# Side-chain swaps in a nanobody against holo-[acyl-carrier-protein] synthase

The target was holo-[acyl-carrier-protein] synthase from Abyssicoccus albus.

Target sequence: MIVGVGTDITTVSRFERIIEKNARFAAKILTPSELSVYNDKKGMNQLQYLAGRFAVKEAVAKAFGTGIGELNFQHIECLNNELGAPIVNVINNRIDSRYHNLMIHASISHNEDQVVAFVVIEEECVE

Starting nanobody, numbered sequentially along the chain: QVQLVESGGGLVQAGDSLRVSCAGSGFWSDIPLLGWFRQAPGKEREFVASIFFSVQKYYADSVRGRFTISRDNAESMMYLQMNSLKPEDTAVYYCAATDDDPDDLVSPDQYKYWGQGTQVTVSS

Here is the predicted structure of the unmutated complex.
């Protein structure tokens, strides 16, 4: 059963401006594992990675609305599987009031200057 | 440079709802931290709510569960929806923002830009 959908669109160049004023921004948005991937990238690929992860996390927050309590950027992790697909997990013990099998599906697309993330949150029906 | 203008204050009765708004200028979507503070007569300005981008929301204990902060980047707006209002909520409500790199999300010294305030009065 789908319990929420969310989308976010953002401009990659936005993050160049944000990082200039906020040296700790990437570390605030990205989990340690995501930050490791980010730091291995350079140039536009690095900005696109940051923008993509930001967009996914914004979309996840929209898909949950007010239903998951205290959510922050460090509680949402988006890495890639062996096939390159985004794998999203919520890693917050406070969210364990929702012990159900929530599955988060994400798709990320970009061109040179735009990133869009689309998120569907699904709950397995136990019946 | 960010300019902030509050609106939507007024006189309401206990138990009522009210939404106050903050209109902003500049690159609104790039501003990481937005917040609401309030100041009752004879008291210090106190934290009410803040939002870090669109994901992280924080509330003072006295308003948690009754107030909801939100932002609308397309309209360059921030909102505070106030439900189940109490006489103790009577104050001037201030919109605040910073485009700097905040250390915490609740301390007033983290906020660089401030509005002029809007009066909310809750009668019994």
């Amino acid at each position: 059963m789908i319990v929420g959908v969310g989308t976010d669109i953002t401009t990659v160049s936005r993050f160049e401006r944000i990082i200039e004023k906020n040296a700790r921004f990437a570390a605030k948005i990205l989990t340690p594992s995501e930050l490791s991937v980010y730091n291995d990238k350079k140039g536009m690929n690095q900005l696109q990675y940051l923008a993509g992860r930001f967009a996914v996390k914004e979309a996840v927050a929209k898909a949950f609305g007010t239903g998951i309590g205290e959510l922050n950027f460090q509680h949402i992790e988006c890495l890639n599987n062996e096939l390159g697909a985004p794998i999203v997990n919520v890693i917050n013990n406070r969210i364990d009031s929702r012990y159900h099998n929530l599955m988060i599906h994400a798709s990320i697309s970009h061109n040179e200057d735009q990133v869009v993330a689309f998120v569907v949150i699904e709950e397995e029906c136990v019946e | 440079q960010v300019q902030l203008v509050e609106s939507g204050g007024g006189l309401v009765q206990a138990g009522d709802s009210l939404r106050v708004s903050c209109a902003g200028s500049g690159f609104w979507s790039d501003i990481p931290l937005l917040g609401w503070f309030r100041q009752a007569p004879g008291k210090e300005r106190e934290f009410v709510a803040s939002i870090f981008f669109s994901v992280q929301k924080y509330y003072a204990d006295s308003v948690r569960g009754r107030f909801t902060i939100s932002r609308d980047n397309a309209e360059s707006m921030m909102y505070l929806q106030m439900n189940s209002l109490k006489p103790e909520d009577t104050a001037v409500y201030y919109c605040a923002a910073t485009d700097d790199d905040p250390d915490d999300l609740v301390s007033p010294d983290q906020y660089k830009y401030w509005g002029q305030g809007t009066q909310v009065t809750v009668s019994s």

All structures and binding effects described here were computed, not measured.

## CDR2 and the flanking charges

Step 1 introduced p.Asp30Leu/p.Val55Tyr, and with these swaps the binder was predicted to hold the target far less firmly. In CDR1, Asp30 had formed salt bridges with target Arg14 and Arg17. In CDR2, Val55 had nestled against target Glu58, Ala61, Leu71, Asn72 and Phe73. The variant could not be placed reliably, so lost charge and crowding by tyrosine were both only possible causes. The starting design remained the baseline, meaning the best design so far.

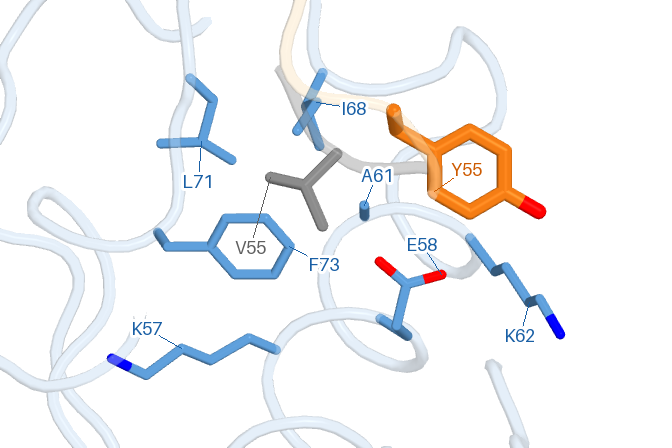
The p.Val55Tyr swap near target Glu58, Ala61 and Phe73, with the old side chain gray, the new one orange and target residues blue. Throughout, dashed lines are the polar contacts of just the one model drawn; the text goes by what most predictions agree on, which may be fewer bonds.

In step 2, the p.Phe53Leu mutant honestly looked like a large setback for predicted binding. The ring of CDR2 Phe53 had rested in a hydrophobic cluster formed by target Ile18, Phe25, Phe54 and Phe73. No trustworthy arrangement emerged for the variant, but leucine, being smaller and not aromatic, probably filled that space less well. Phe53 stayed.

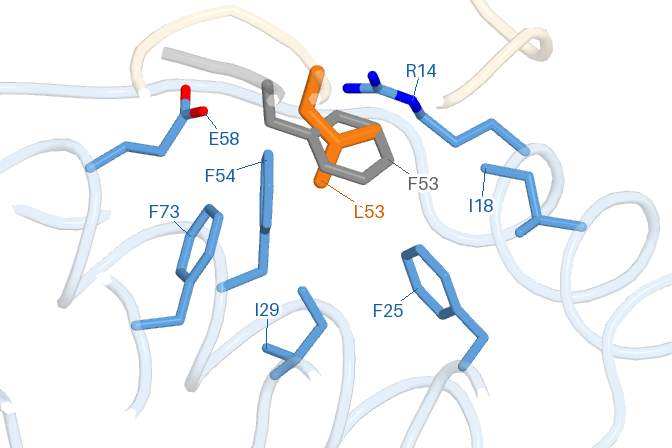
The p.Phe53Leu swap among target Ile18, Phe25, Phe54 and Phe73.

For modelled binding, p.Asp30Ser/p.Asp103Thr in step 3 was strongly detrimental. Binder Ser30 only grazed target Arg14, where aspartate had paired with both Arg14 and Arg17 and leaned on Ile18. In CDR3, Asp103 had formed a salt bridge with target Arg24, whereas Thr103 found no lasting partner. Removing negative charges opposite these arginines was the likely cost, though the share of each swap was unknown. Neither was kept.

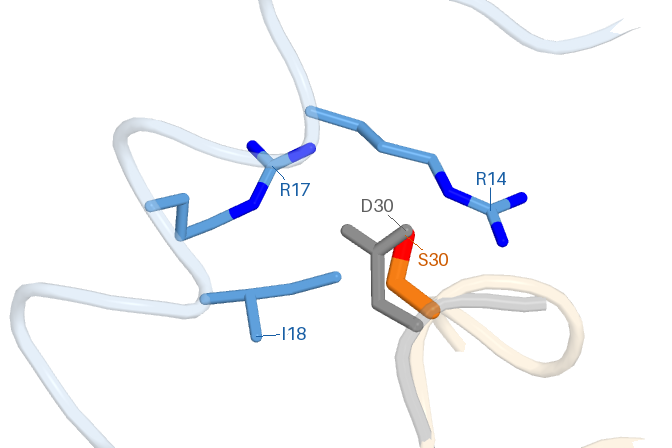
The p.Asp30Ser swap beside target Arg14, Arg17 and Ile18.

For the p.Phe53Val/p.Tyr58Leu variant of step 4, computed affinity fell far below the baseline. Binder Tyr58 had only brushed target Asn72, while Phe53 had touched four hydrophobic target side chains. Shrinking that ring to valine was therefore the more plausible cause, but the variant gave no dependable complex in which to check. Both swaps were dropped.

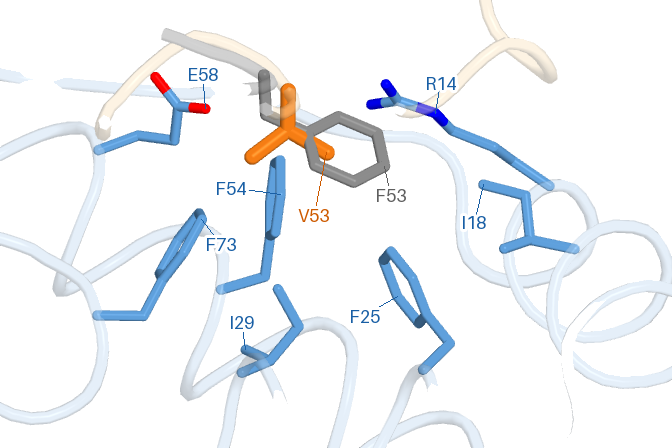
The p.Phe53Val swap among target Ile18, Phe25, Phe54 and Phe73.

With p.Gln56Asn in step 5, the binder was predicted to hold the target more firmly. In CDR2, Gln56 had lain against target Asn72 and Phe73 and hydrogen-bonded to the Phe73 backbone. Asn56 kept that bond and the Asn72 contact but gave up the packing against Phe73. No new contact explained the gain, although a shorter amide side chain may have had less freedom to lose on binding. This variant became the baseline.

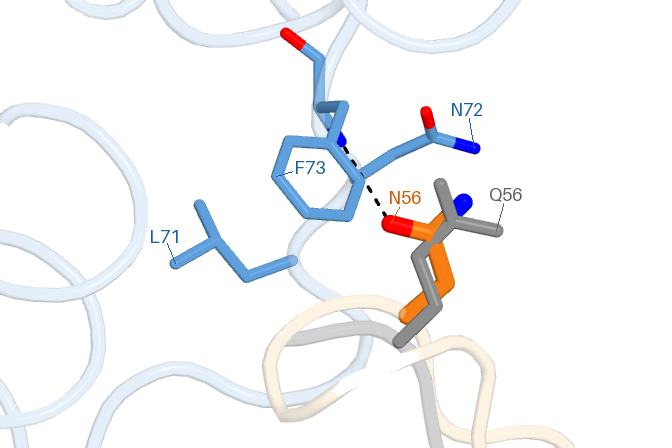
The p.Gln56Asn swap beside target Leu71, Asn72 and Phe73.

Step 6 tried p.Ser29Gly/p.Phe53Leu, which looked like a move backward in the predictions. Binder Gly29 preserved the hydrogen bond that serine had made to target Arg14, since it came from the backbone. Leu53 still reached target Phe25, Phe54 and Phe73 but missed Ile18, and binder Ser54 lost a hydrogen bond to target Glu58. Leucine again seemed a poorer fit, though the contacts did not show why the loss was milder than in step 2. The baseline stood.

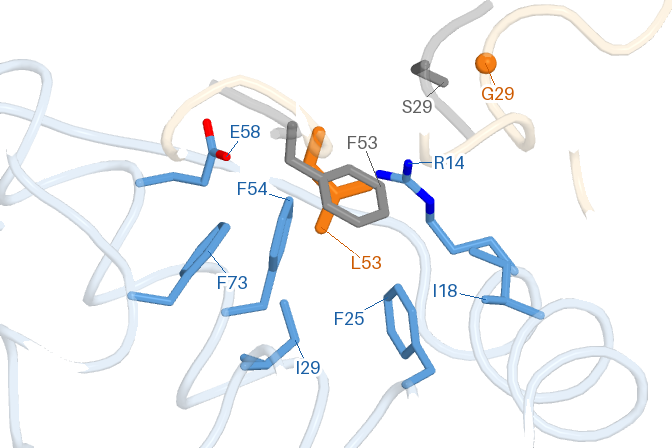
The p.Ser29Gly/p.Phe53Leu swaps with target Arg14, Ile18, Phe25, Phe54 and Phe73.

## Around target Lys28

For predicted binding, p.Pro102Val in step 7 was roughly neutral. The backbone of CDR3 Pro102 had hydrogen-bonded to target Lys28, whereas Val102 only skimmed Arg24 and Lys28. Neighbouring binder Asp101 also lost hydrogen bonds to target Arg24. That these losses cost so little suggested that the bonds contributed little net stability. The swap was not carried forward.

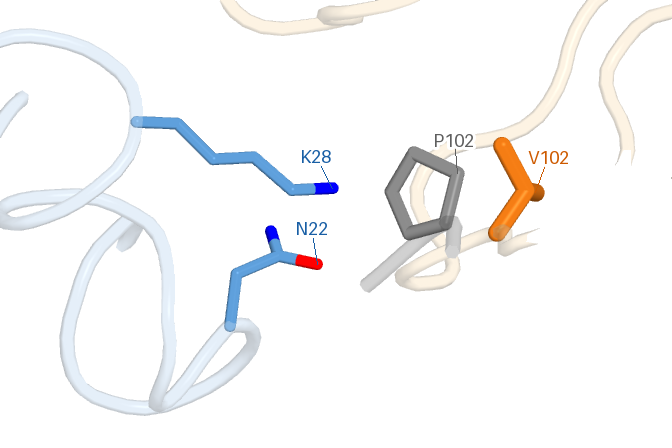
The p.Pro102Val swap near target Asn22 and Lys28.

For p.Phe52Pro/p.Tyr111Val in step 8, expected affinity dropped steeply from the baseline. CDR2 Phe52 had lain against target Lys28, Ile29 and Phe73, while CDR3 Tyr111 had made no consistent contact. The variant's position on the target was uncertain. Proline both removed an aromatic ring and restricted the backbone, which might have distorted CDR2, but Tyr111 could also have supported its own loop. The pair was discarded.

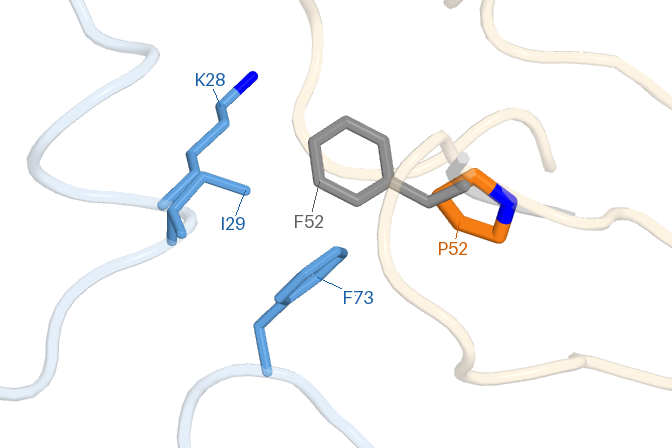
The p.Phe52Pro swap, laid onto the earlier design's pose, with target Lys28, Ile29 and Phe73.

With p.Phe52Leu/p.Asp101Ile in step 9, the modelled binder held the target less firmly. Of the ring's three target partners, Leu52 retained only Phe73. Binder Ile101 settled against target Asn22, Phe25 and Lys28, but could not replace aspartate's salt bridges with Arg24 and Lys28. Either thinner packing or lost charge could have been responsible, and the baseline was unchanged.

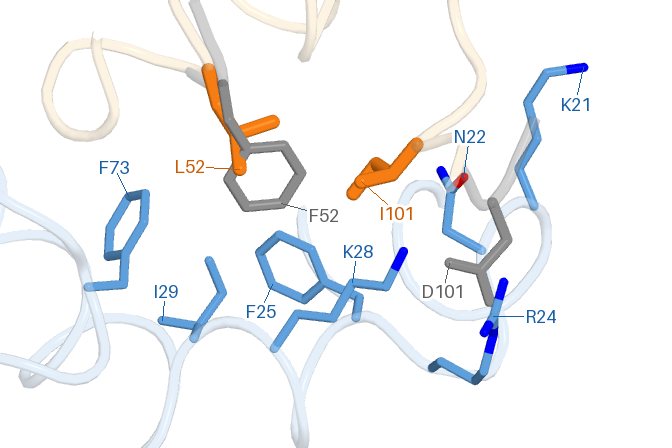
The p.Phe52Leu/p.Asp101Ile swaps with target Asn22, Arg24, Phe25, Lys28, Ile29 and Phe73.

## Around target Phe73

The p.Ser29Glu/p.Val55Asn mutant of step 10 frankly looked like a major setback for computed binding. Binder Ser29 had bonded to target Arg14 through its backbone, and Val55 had fitted against target Glu58, Ala61, Asn72 and Phe73. No reliable complex was obtained. Burying a polar amide in valine's place might have been costly, but the longer, charged Glu29 could not be cleared of blame. Neither swap was retained.

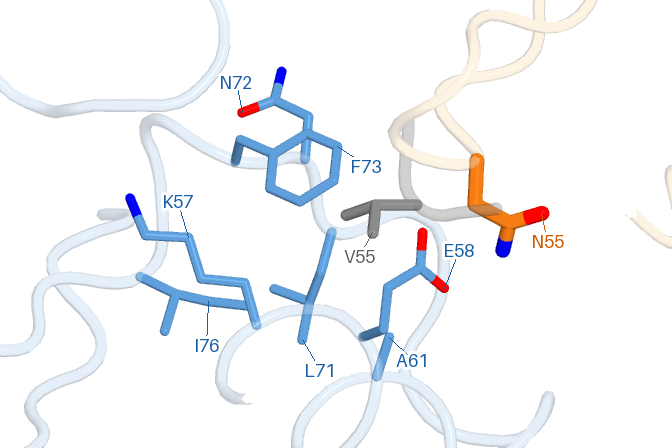
The p.Val55Asn swap near target Glu58, Ala61, Asn72 and Phe73.

For binding to the target, p.Asn56Thr/p.Pro102Ala in step 11 was predicted to be detrimental. The local contacts did not explain this: Thr56 still met target Asn72 and bonded to the Phe73 backbone, and Ala102 kept the backbone bond to target Lys28. Elsewhere, binder Phe53 lost touch with target Ile18 and binder Asp101 lost a backbone bond to target Arg24, hinting at a subtle change in fit. The baseline stayed.

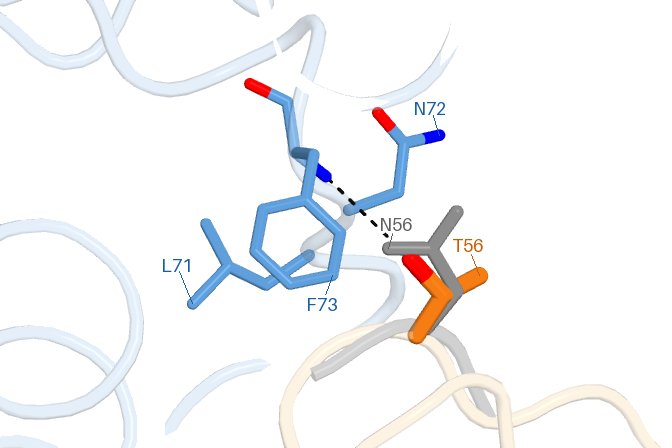
The p.Asn56Thr swap beside target Leu71, Asn72 and Phe73.

For the p.Asn56His variant of step 12, predicted affinity fell sharply. Histidine kept asparagine's contacts, added packing against target Lys57 and Phe73, and hydrogen-bonded to target Glu58. However, the binder shifted, gaining contacts with target Glu70 and Leu71 while its Ser29 lost the bond to target Arg14 and its Asp30 lost both salt bridges. The larger side chain apparently won local contacts at the expense of CDR1's hold. Asn56 was retained.

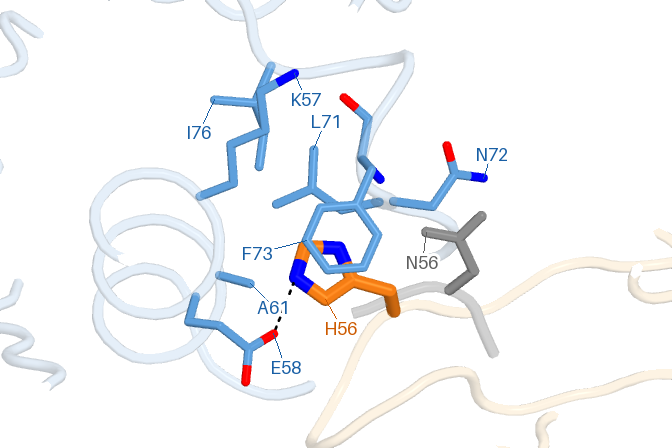
The p.Asn56His swap with target Lys57, Glu58, Asn72 and Phe73.

With p.Phe53Ile in step 13, the binder was expected to grip the target far less firmly. Phenylalanine had bridged target Ile18, Phe25, Phe54 and Phe73, whereas the isoleucine variant found no convincing placement. Together with the leucine and valine results, this suggested that hydrophobicity alone was insufficient and that the site favored a broad, flat ring. The swap was dropped.

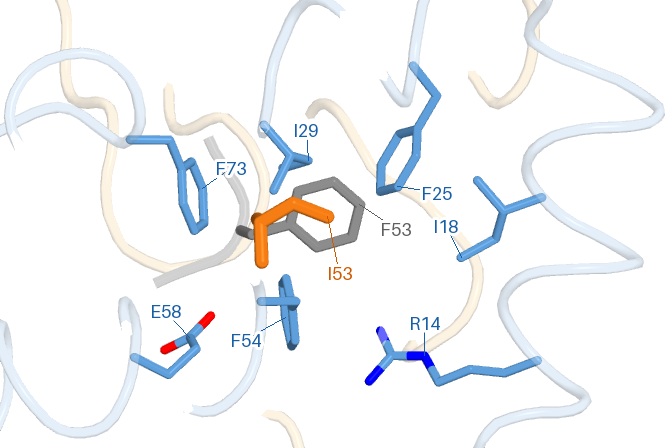
The p.Phe53Ile swap among target Ile18, Phe25, Phe54 and Phe73.

## CDR3 and the target stretch from Lys21 to Lys28

In step 14, the p.Asp101Gln/p.Pro102Tyr mutant honestly looked like an improvement in predicted binding. Gln101 gave up aspartate's salt bridges and hydrogen bonds and merely brushed target Asn22. Tyr102 replaced proline's backbone bond with packing against target Asn22 and Lys28. Meanwhile, binder Asp100 gained a backbone hydrogen bond to target Asn22, and binder Asp103 gained a salt bridge with target Lys28. The loop seemed to have traded one network for a better one, and both swaps entered the baseline.

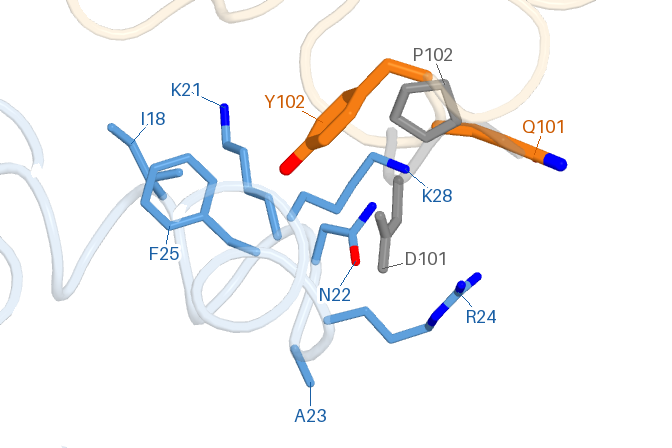
The p.Asp101Gln/p.Pro102Tyr swaps near target Asn22, Arg24, Phe25 and Lys28.

For computed binding, p.Tyr102Val in step 15 was detrimental. Valine made only glancing contact with target Lys28, and the newly gained interactions of binder Asp100 and Asp103 disappeared. This single swap suggested that tyrosine both supplied packing and positioned its neighbours. It also fitted step 7, where valine had replaced proline and had no aromatic ring to make up for. Tyr102 stayed.

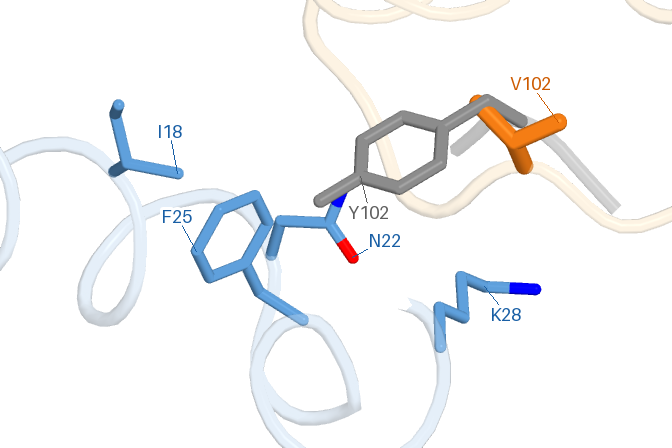
The p.Tyr102Val swap near target Asn22, Phe25 and Lys28.

For p.Asn56Ser/p.Asp99Asn in step 16, modelled affinity fell far below the baseline. Ser56 kept asparagine's contacts with target Asn72 and Phe73, but neutral Asn99 lost aspartate's salt bridge and packing with target Lys21. Farther away, binder Ser29, Asp30 and Phe53 lost contacts with target Arg14, Arg17 and Ile18, respectively. The missing charge might have loosened that side of the interface, although serine could also have contributed. Neither swap was kept.

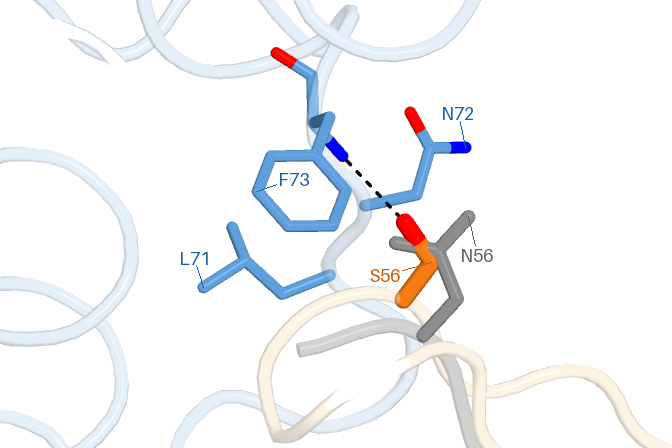
The p.Asn56Ser swap beside target Leu71, Asn72 and Phe73.

## The whole interface

The best design overall carried p.Gln56Asn/p.Asp101Gln/p.Pro102Tyr. It was predicted to bind far better than the start, with moderate confidence in the modelled interface.

Final sequence: QVQLVESGGGLVQAGDSLRVSCAGSGFWSDIPLLGWFRQAPGKEREFVASIFFSVNKYYADSVRGRFTISRDNAESMMYLQMNSLKPEDTAVYYCAATDDQYDDLVSPDQYKYWGQGTQVTVSS

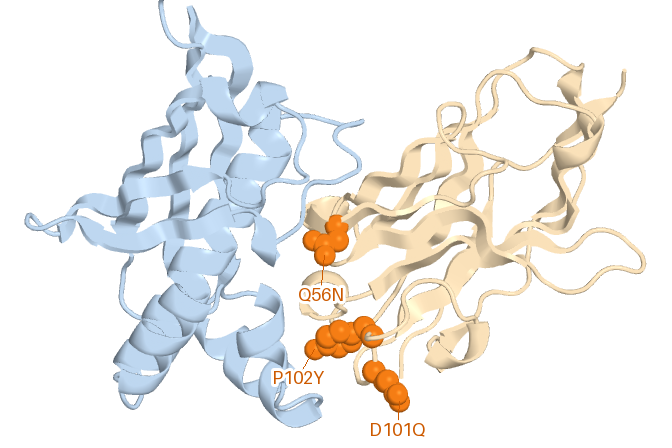
The whole final complex, with the target pale blue, the binder pale orange and side chains that differ from the start as orange spheres.

The predictions favored a hydrophobic CDR2 core around target Phe73. Binder position 53 preferred phenylalanine over every aliphatic replacement tried. Keeping aromatic Phe52 and small, nonpolar Val55 also seemed advisable, though both were changed only in pairs. Binder Ser54, never varied, hydrogen-bonded to target Glu58, and position 56 did best with the compact amide of asparagine.

Around that core, the predictions favored acidic binder residues facing basic target residues: Asp30 with Arg14 and Arg17, Asp99 with Lys21, and Asp103 with Arg24 and Lys28. That evidence also came from paired swaps, and not every charge was needed, since Asp101 could give way to glutamine alongside an aromatic Tyr102 lying against target Asn22 and Lys28. The changes to avoid, by these predictions, were trimming the interface's aromatic rings, neutralizing the three retained aspartates, and adding bulk at position 56 that drew CDR1 away from the target's arginines.